The target is a nitroreductase family deazaflavin-dependent oxidoreductase from Nonomuraea phyllanthi.

Target sequence: MYRGGRPGGLMRLLNRLDALMYGARWLPLSRTAVLKVAGRRSGAITSVPVAVTRHRGGEYLVSMLGPDANWVRNVRAAGGRAVLRRRGSEQPILLKEIPPEHRAEILRRYLAVAPGARPHLGLSPESPLPEFRRIAAAHPVFRIRPAGGDGLQAGQVPPS

Starting nanobody, numbered sequentially along the chain: QVQLVESGGGLVQPGGSLRLSCAASGFDISLYTSAWFRQAPGKEREGVSWLSADGDSRTYVDSVKDRFTISRHNANNTVYLQMNMLKPEDTAIYYCAAQQFFRSGNSYKLISYWGQGTQVTVSS

Co-folded model of the target and the binder:
Amino acid sequence: MYRGGRPGGLMRLLNRLDALMYGARWLPLSRTAVLKVAGRRSGAITSVPVAVTRHRGGEYLVSMLGPDANWVRNVRAAGGRAVLRRRGSEQPILLKEIPPEHRAEILRRYLAVAPGARPHLGLSPESPLPEFRRIAAAHPVFRIRPAGGDGLQAGQVPPS
Amino acid sequence: QVQLVESGGGLVQPGGSLRLSCAASGFDISLYTSAWFRQAPGKEREGVSWLSADGDSRTYVDSVKDRFTISRHNANNTVYLQMNMLKPEDTAIYYCAAQQFFRSGNSYKLISYWGQGTQVTVSS
């Protein structure tokens, strides 16, 4: 049904609704996040943007750059302990590294979330699963787990 | 004053054992993740072992797994690293650390305390 001859106003409203729907979809899915992890030399917090990959009820981080990425080295040195910031809130987490033989489907899902990685890996989400198995060892994958209440309140830490 | 002091390093032949100690003062080490790091000459510092604050979870880098054991004695506020079957590749300065994320408003801050290090040399 035609709803008038003023497409600018209606189209502006529809565009705002689309932006809100995109924001809500991205915000609840937390596909882009910031990983905070202790630096392996300094002990100070480092921060890196990461894409969260969801697969079969789990959430994962993938290193497109491989095992030499600084955040991967820091996570391994920290025993997987980190903080994940998304949608304006922070959550303490434990990152558990997935063995190479279990990475392939997660890597495929990652290429759907992070299309910029497709030329780097030479694959697409439509590539056969054996292709992902072939590269799996070169791309660390970590499952995100809650770390529980290991954090202290600010008033419980001695001044230093 | 907050302080971590390592001891127990030294010279040992390949296959030998050492036990490192890390005495904490000025804070309760059981509220922190206890960790050992090491730095070999010309290399980046690397984490070696971690013990959760509650004492229930231990993690090791693959190169020391089944040879090193982290432990903590809460009554004397001390963390230990038992190092067995030592190899020349284990030669490094070993640092004790106590680390914890704590909530500050809507964010988390990492508190890290470090010792000065103790030398371990594995050589024939």

All structures and outcomes described here are computed predictions, and none has been measured experimentally.

## Variant 1

Under L31->I/R103->T, the nanobody's predicted affinity falls sharply. In the starting design, binder L31 grazes target L152, while binder R103 forms main-chain hydrogen bonds with target L152 and A154. The variant has no reliable pose. Threonine could in principle make the same bonds, so the contacts leave the loss unexplained.

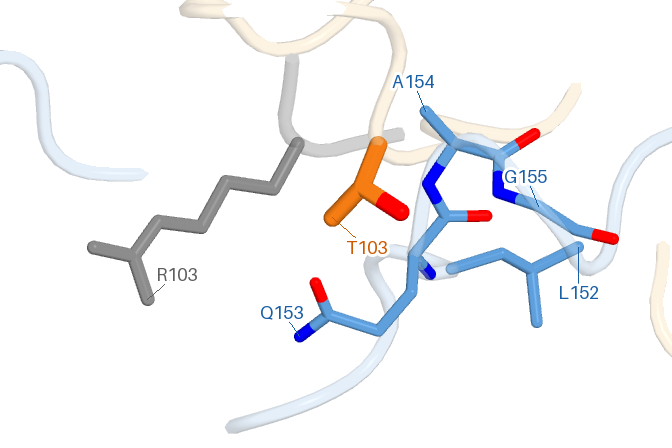
R103->T overlaid on the earlier pose, with the old side chain gray, the new one orange and target L152, Q153, A154 and G155 blue. Each close-up shows one of several predicted models, with close polar atoms joined by dashes; the text follows the consensus of the predictions, so the two can differ.

## Variant 2

With L31->E/Y108->N/S112->Y, modelled binding is far looser than for the starting design, which remains the current lead. Binder Y108 normally rests against target V83, E90 and P92, and binder S112 hydrogen-bonds to the target's G43 backbone. Losing the ring at 108 or crowding position 112 could explain why no dependable pose emerges.

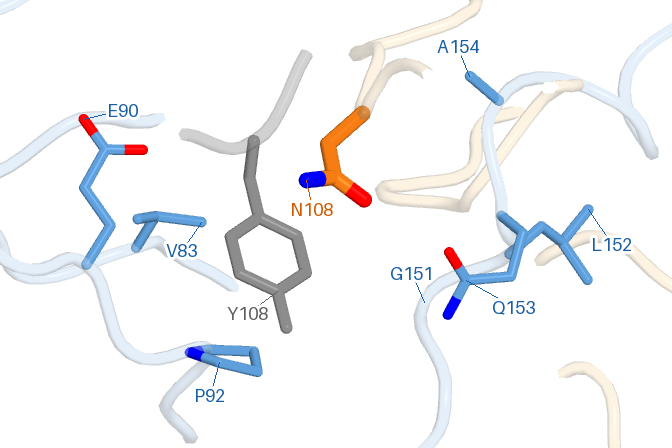
Y108->N overlaid on the earlier pose, near target V83, E90 and P92.

## Variant 3

Introduced into the current lead, Q100->H/R103->V/Y108->R is predicted to loosen binding greatly. In the lead, binder Q100 bonds to the backbone of target D150 and touches target L152. The variant cannot be placed reliably, perhaps because a flexible, charged arginine at 108 covers target V83 and P92 less well than a ring.

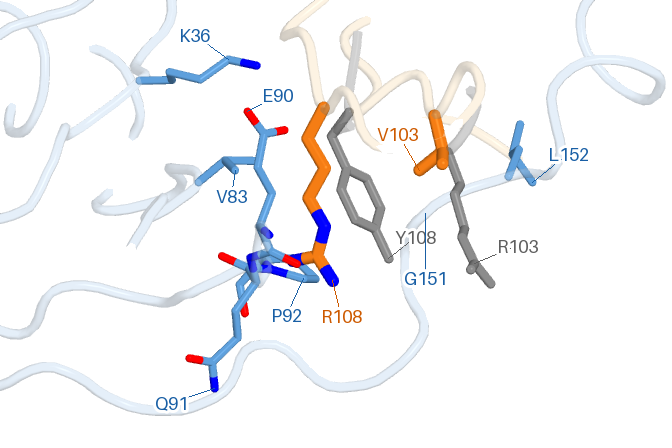
Y108->R/R103->V overlaid on the earlier pose, near target K36, V83, E90, P92 and L152.

## Variant 4

The W50->L/Q100->T/S107->K variant is expected to bind less tightly than the current lead. Binder residue 50 moves from target A77 to A78, and residue 100 shifts its hydrogen bond from target D150 to G151 while giving up L152. Binder K107 gains packing against target E90, but binder W114 leaves target G43. The lost packing plausibly outweighs the gain.

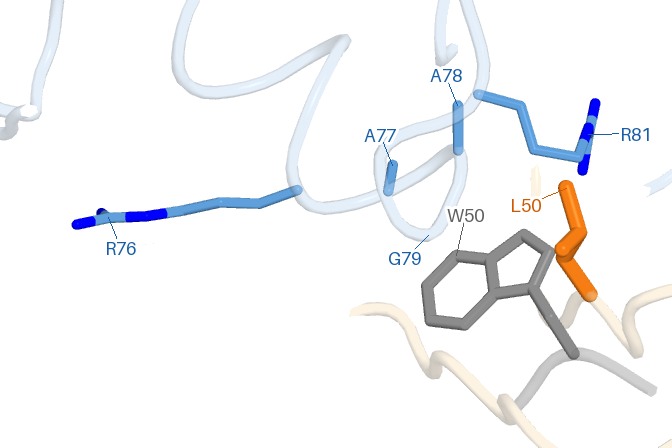
W50->L beside target R76, A77, A78 and R81.

## Variant 5

Against the current lead, Q100->N/F102->Q wins on predicted binding, and both changes are carried forward. The shorter amide of binder N100 hydrogen-bonds to target R81 in place of the D150 backbone. Binder F102 had covered target L152, A154 and V157, whereas Q102 only brushes target G155, Q156 and P158. The pose also shifts, so the gain may reflect a better overall fit as much as the new bond.

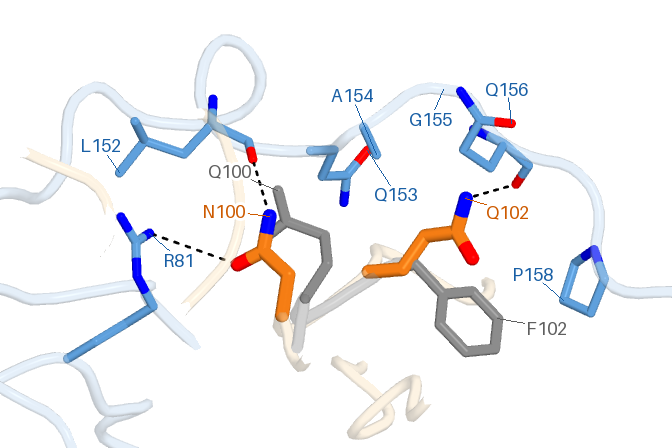
Q100->N/F102->Q with target R81, L152, G155, Q156 and P158.

## Variant 6

Under Q99->L/S107->P, computed affinity drops steeply and the pose becomes uncertain. Leucine cannot reproduce the side-chain hydrogen bond from binder Q99 to the target's G43 backbone. Binder S107 only skims target E90, but proline there could constrain the CDR3 loop. Either change may be responsible.

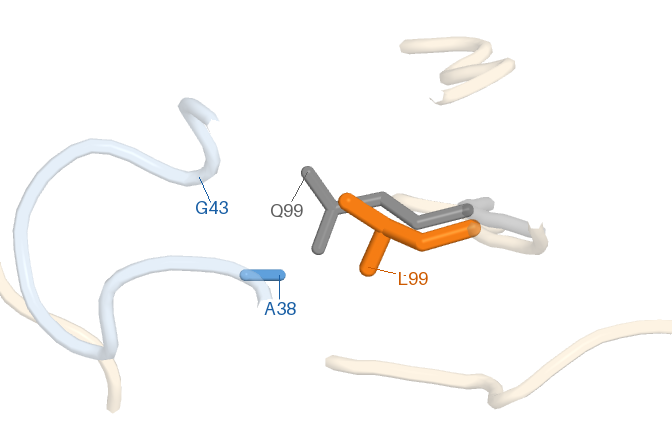
Q99->L beside target A38 and G43.

## Variant 7

With N106->R/Y108->W, the binder is modelled as tighter and becomes the current lead. Binder W108 keeps the main-chain hydrogen bonds to target K36 and E90 and the packing against V83, E90 and P92, while its larger ring also reaches target G151. Binder R106 remains peripheral, near target G88 and E90. Elsewhere, binder L31, Y32 and N100 close onto target L152. Broader burial is a plausible cause, although neither change is tested alone.

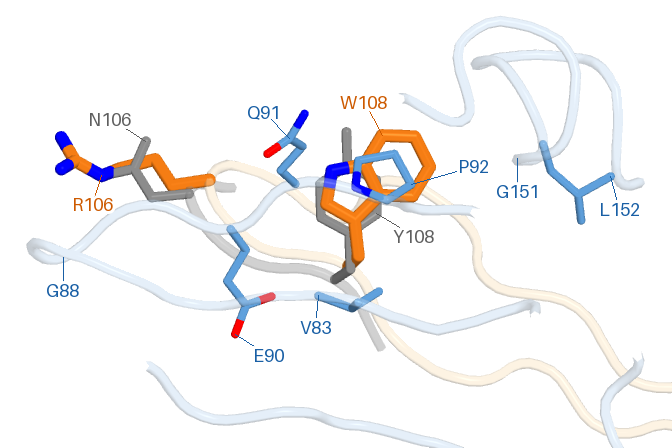
N106->R/Y108->W with target V83, G88, E90, P92 and G151.

## Variant 8

Built into the current lead, L110->S/Y113->L severely weakens predicted binding and leaves no convincing pose. In the lead, binder L110 lies against target A38 and I45, and binder Y113 against target V157. A small, polar serine probably leaves the first of these nonpolar patches uncovered, and losing the tyrosine may add to the cost.

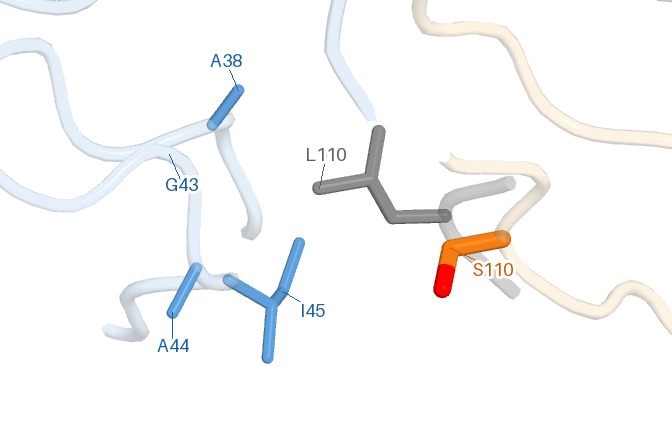
L110->S overlaid on the earlier pose, near target A38, G43, A44 and I45.

## Variant 9

The Y32->V/W108->L variant is expected to bind far less tightly than the current lead. It removes two aromatic binder residues, Y32 from target L152 and W108 from the surface around target V83 and P92. No trustworthy pose remains, and the smaller aliphatic replacements may be unable to span those surfaces.

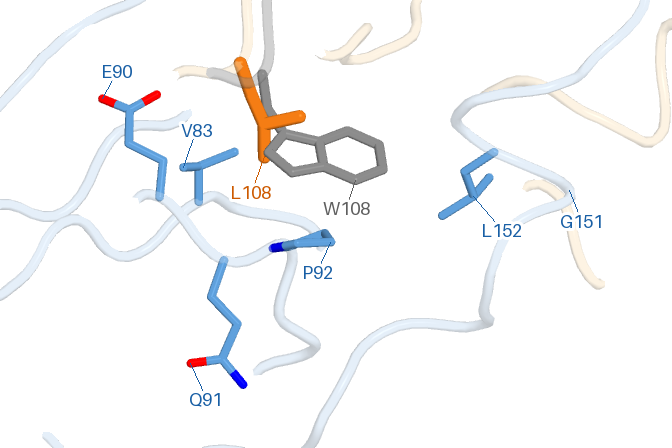
W108->L beside target V83, E90, P92 and G151.

## Variant 10

Against the current lead, T33->I/S34->N/Q99->E loses heavily on predicted binding, with no settled pose. Binder T33 lightly touches target A77, A78 and R81, and binder S34 has no persistent target contact. Glutamate at 99 lacks the amide that can donate a hydrogen bond to the target's G43 backbone, a possible cause that cannot be separated from the CDR1 changes.

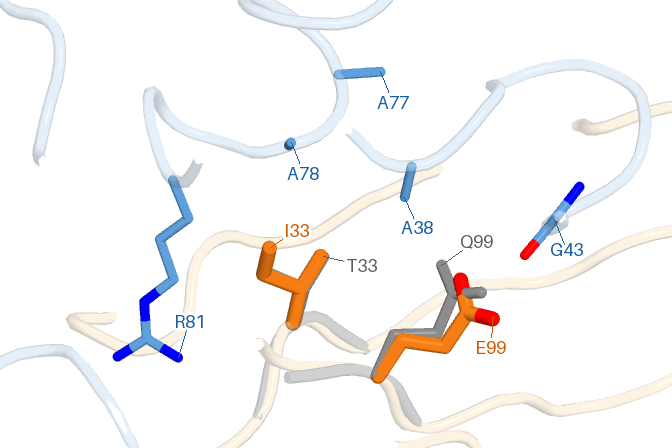
T33->I/Q99->E overlaid on the earlier pose, near target G43, A77, A78 and R81.

## Variant 11

Under T33->V/S107->P/W108->F, modelled affinity falls markedly. Binder F108 retains target E90 and P92 but loses V83, G151 and the hydrogen bond to K36. Binder P107 still only skims target E90, and new contacts, including binder V33 against target A78, do not compensate. The smaller ring may fill its site poorly, or proline may distort the loop beside it.

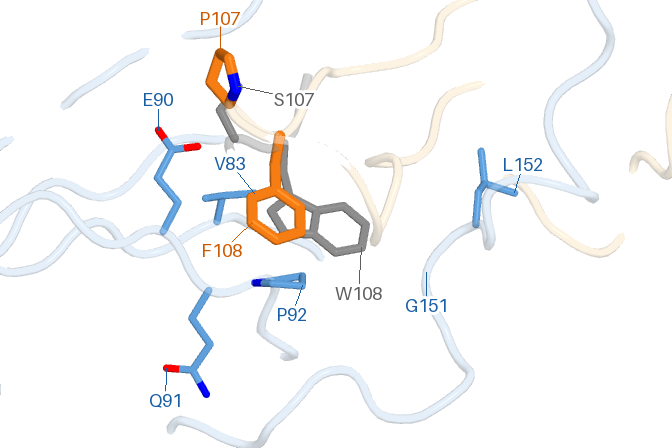
S107->P/W108->F with target V83, E90, P92 and G151.

## Variant 12

With L110->Y/Y113->H, predicted binding is much looser than the current lead's, and the binder's placement is unresolved. Tyrosine may be too bulky where binder L110 meets target A38 and I45, much as serine may be too small. Both variants also replace binder Y113, however, so disturbing its contact with target V157 is an alternative explanation.

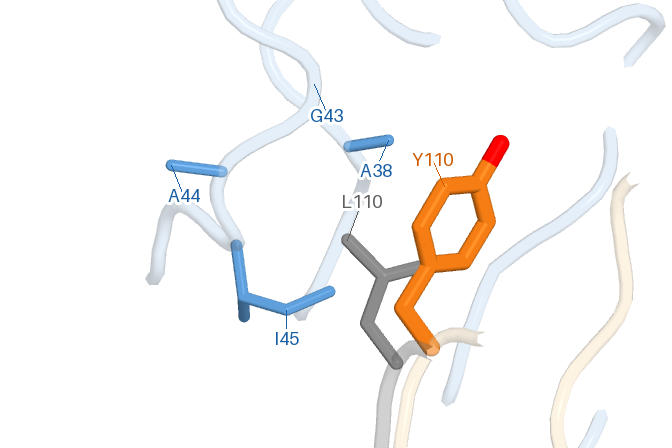
L110->Y beside target A38, G43, A44 and I45.

## Variant 13

Introduced into the current lead, Y32->N/A53->W/Q102->F is computed to loosen binding. Binder W53 gains packing against target R81 and L94, and F102 touches target L152 as Q102 does in this lead. However, binder N32 leaves target L152, as do binder L31 and N100. Uncovering that leucine probably costs more than the tryptophan adds.

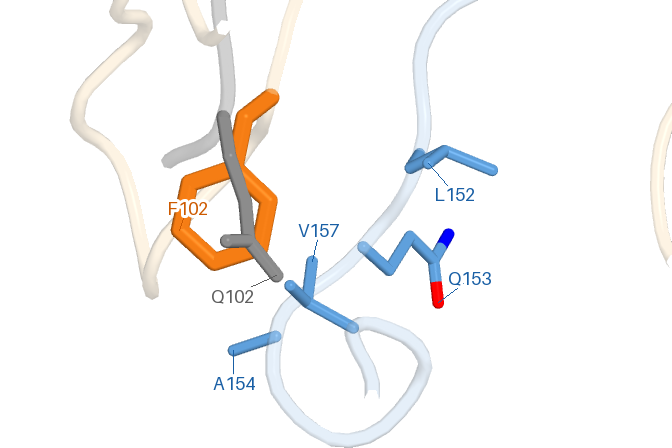
Q102->F beside target L152, Q153, A154 and V157.

## Variant 14

The L31->E/W108->L/L110->Y variant is expected to bind far more weakly than the current lead, and it yields no credible pose. It puts a charge beside target L152, removes the indole from target V83 and P92, and adds bulk against target A38 and I45. Each change has appeared in an earlier unfavorable combination, so none can be singled out.

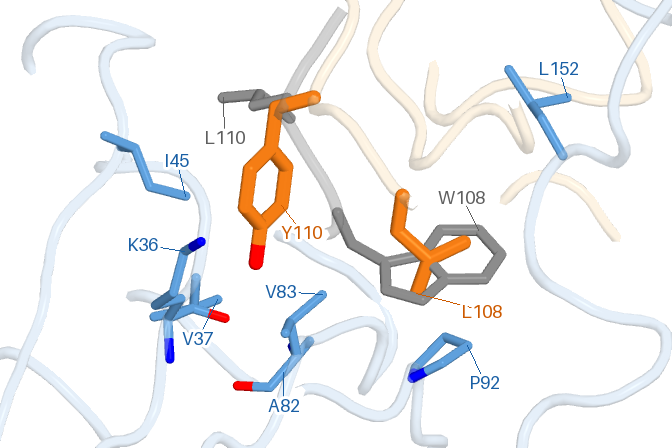
W108->L/L110->Y overlaid on the earlier pose, near target K36, I45, V83 and P92.

## Variant 15

Against the current lead, F101->L/R106->S loses by a wide predicted margin, without a reliable pose. Binder F101 sits against target I45, A82 and V83, while its backbone pairs with that of target L152. Leucine may underfill this hydrophobic site. Binder R106 makes little contact, although removing its charge near target E90 could also matter.

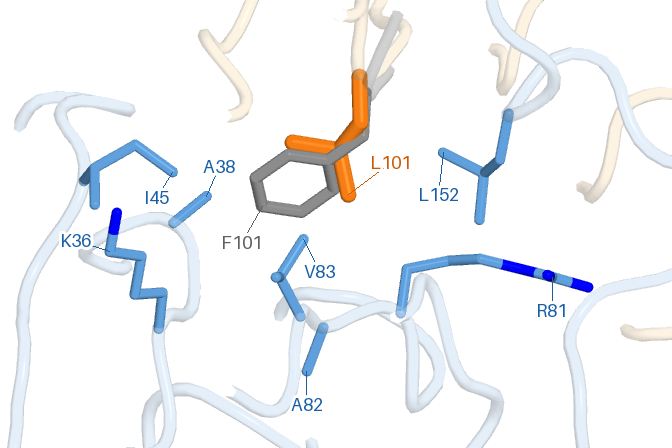
F101->L among target I45, A82, V83 and L152.

## Variant 16

Under W50->L/Q99->T, computed affinity declines greatly and no clear pose is found. Binder W50 lies against target R40 and A77, a surface that leucine probably covers less well, consistent with variant 4. Threonine at binder position 99 is polar but may be too short to reach the target's G43 backbone.

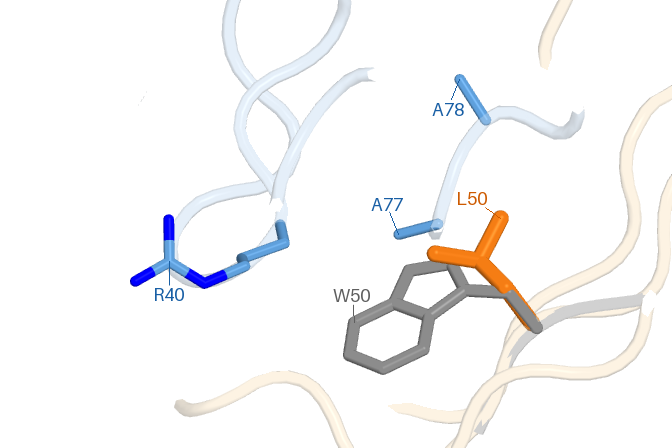
W50->L overlaid on the earlier pose, near target R40, A77 and A78.

## Variant 17

With T33->Y/T59->Y, modelled binding is far looser than the current lead's. Binder Y33 gains packing against target R81, but Y59 makes no lasting contact, whereas binder T59 bonds to the backbone of target R76 and touches A77. Position 59 may need a short hydroxyl side chain, though bulk at 33 could also interfere.

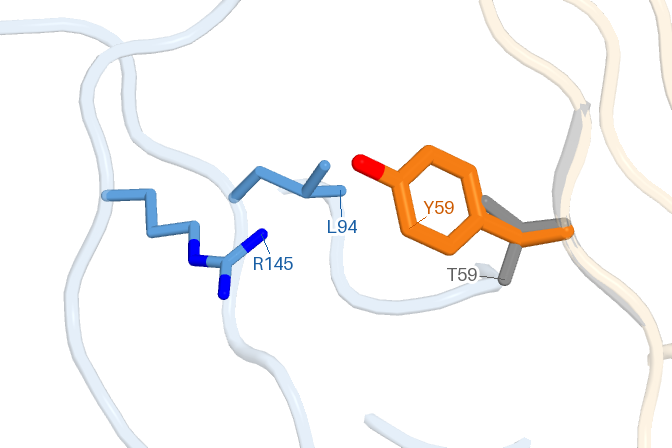
T59->Y with the old binder overlaid on the new pose, near target L94 and R145.

## Variant 18

Built into the current lead, T33->I/A53->I/S107->T tightens predicted binding, and all three changes are kept. Glancing contacts become packing: binder I33 against target A78 and R81, binder I53 against R81, and binder T107 against target E90. These modestly larger, branched side chains probably fill gaps, using the methylene groups of the charged target residues. The result also suggests that T33->I alone does not explain the loss in variant 10.

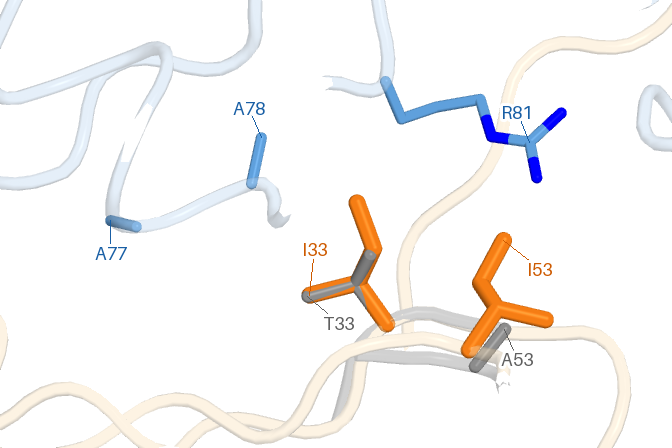
T33->I/A53->I beside target A77, A78 and R81.

## The final design and the target's preferences

Variant 18 is the best design overall and is predicted to bind far more tightly than the start. It carries T33->I/A53->I/Q100->N/F102->Q/N106->R/S107->T/Y108->W.

Final sequence: QVQLVESGGGLVQPGGSLRLSCAASGFDISLYISAWFRQAPGKEREGVSWLSIDGDSRTYVDSVKDRFTISRHNANNTVYLQMNMLKPEDTAIYYCAAQNFQRSGRTWKLISYWGQGTQVTVSS

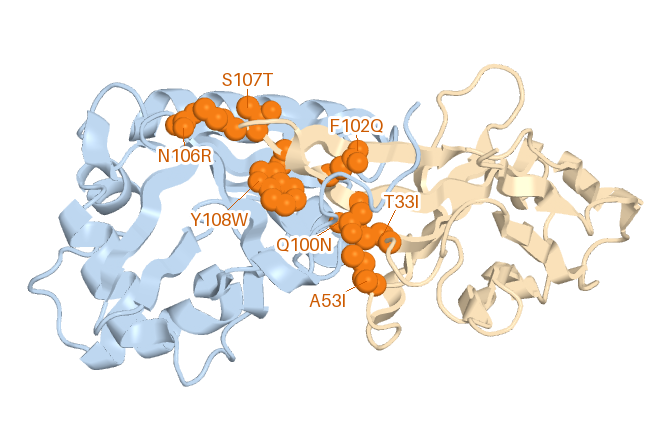
The final complex, with the target pale blue, the binder pale orange and the side chains that differ from the start as orange spheres.

Because changes always come in groups, preferences at single positions are inferences. The predictions favor a hydrophobic CDR3 core: phenylalanine at binder position 101 against target I45, A82 and V83, a large aromatic such as tryptophan at 108 over target V83, E90 and P92, and leucine at 110 against target A38 and I45. Binder L31, Y32, N100 and Q102 surround target L152, whose backbone pairs with binder F101 and R103.

Around this core, the predictions favor binder W50 against target R40 and A77, with binder Q99 and T59 hydrogen-bonding to the target backbone at G43 and R76, respectively. Compact branched residues at binder positions 33, 53 and 107 add packing against target A78, R81 and E90. The predictions disfavor combinations that shrink the aromatics at binder positions 32, 50, 101 or 108, replace Q99 or T59, exchange L110 and Y113 together, or put proline at 107.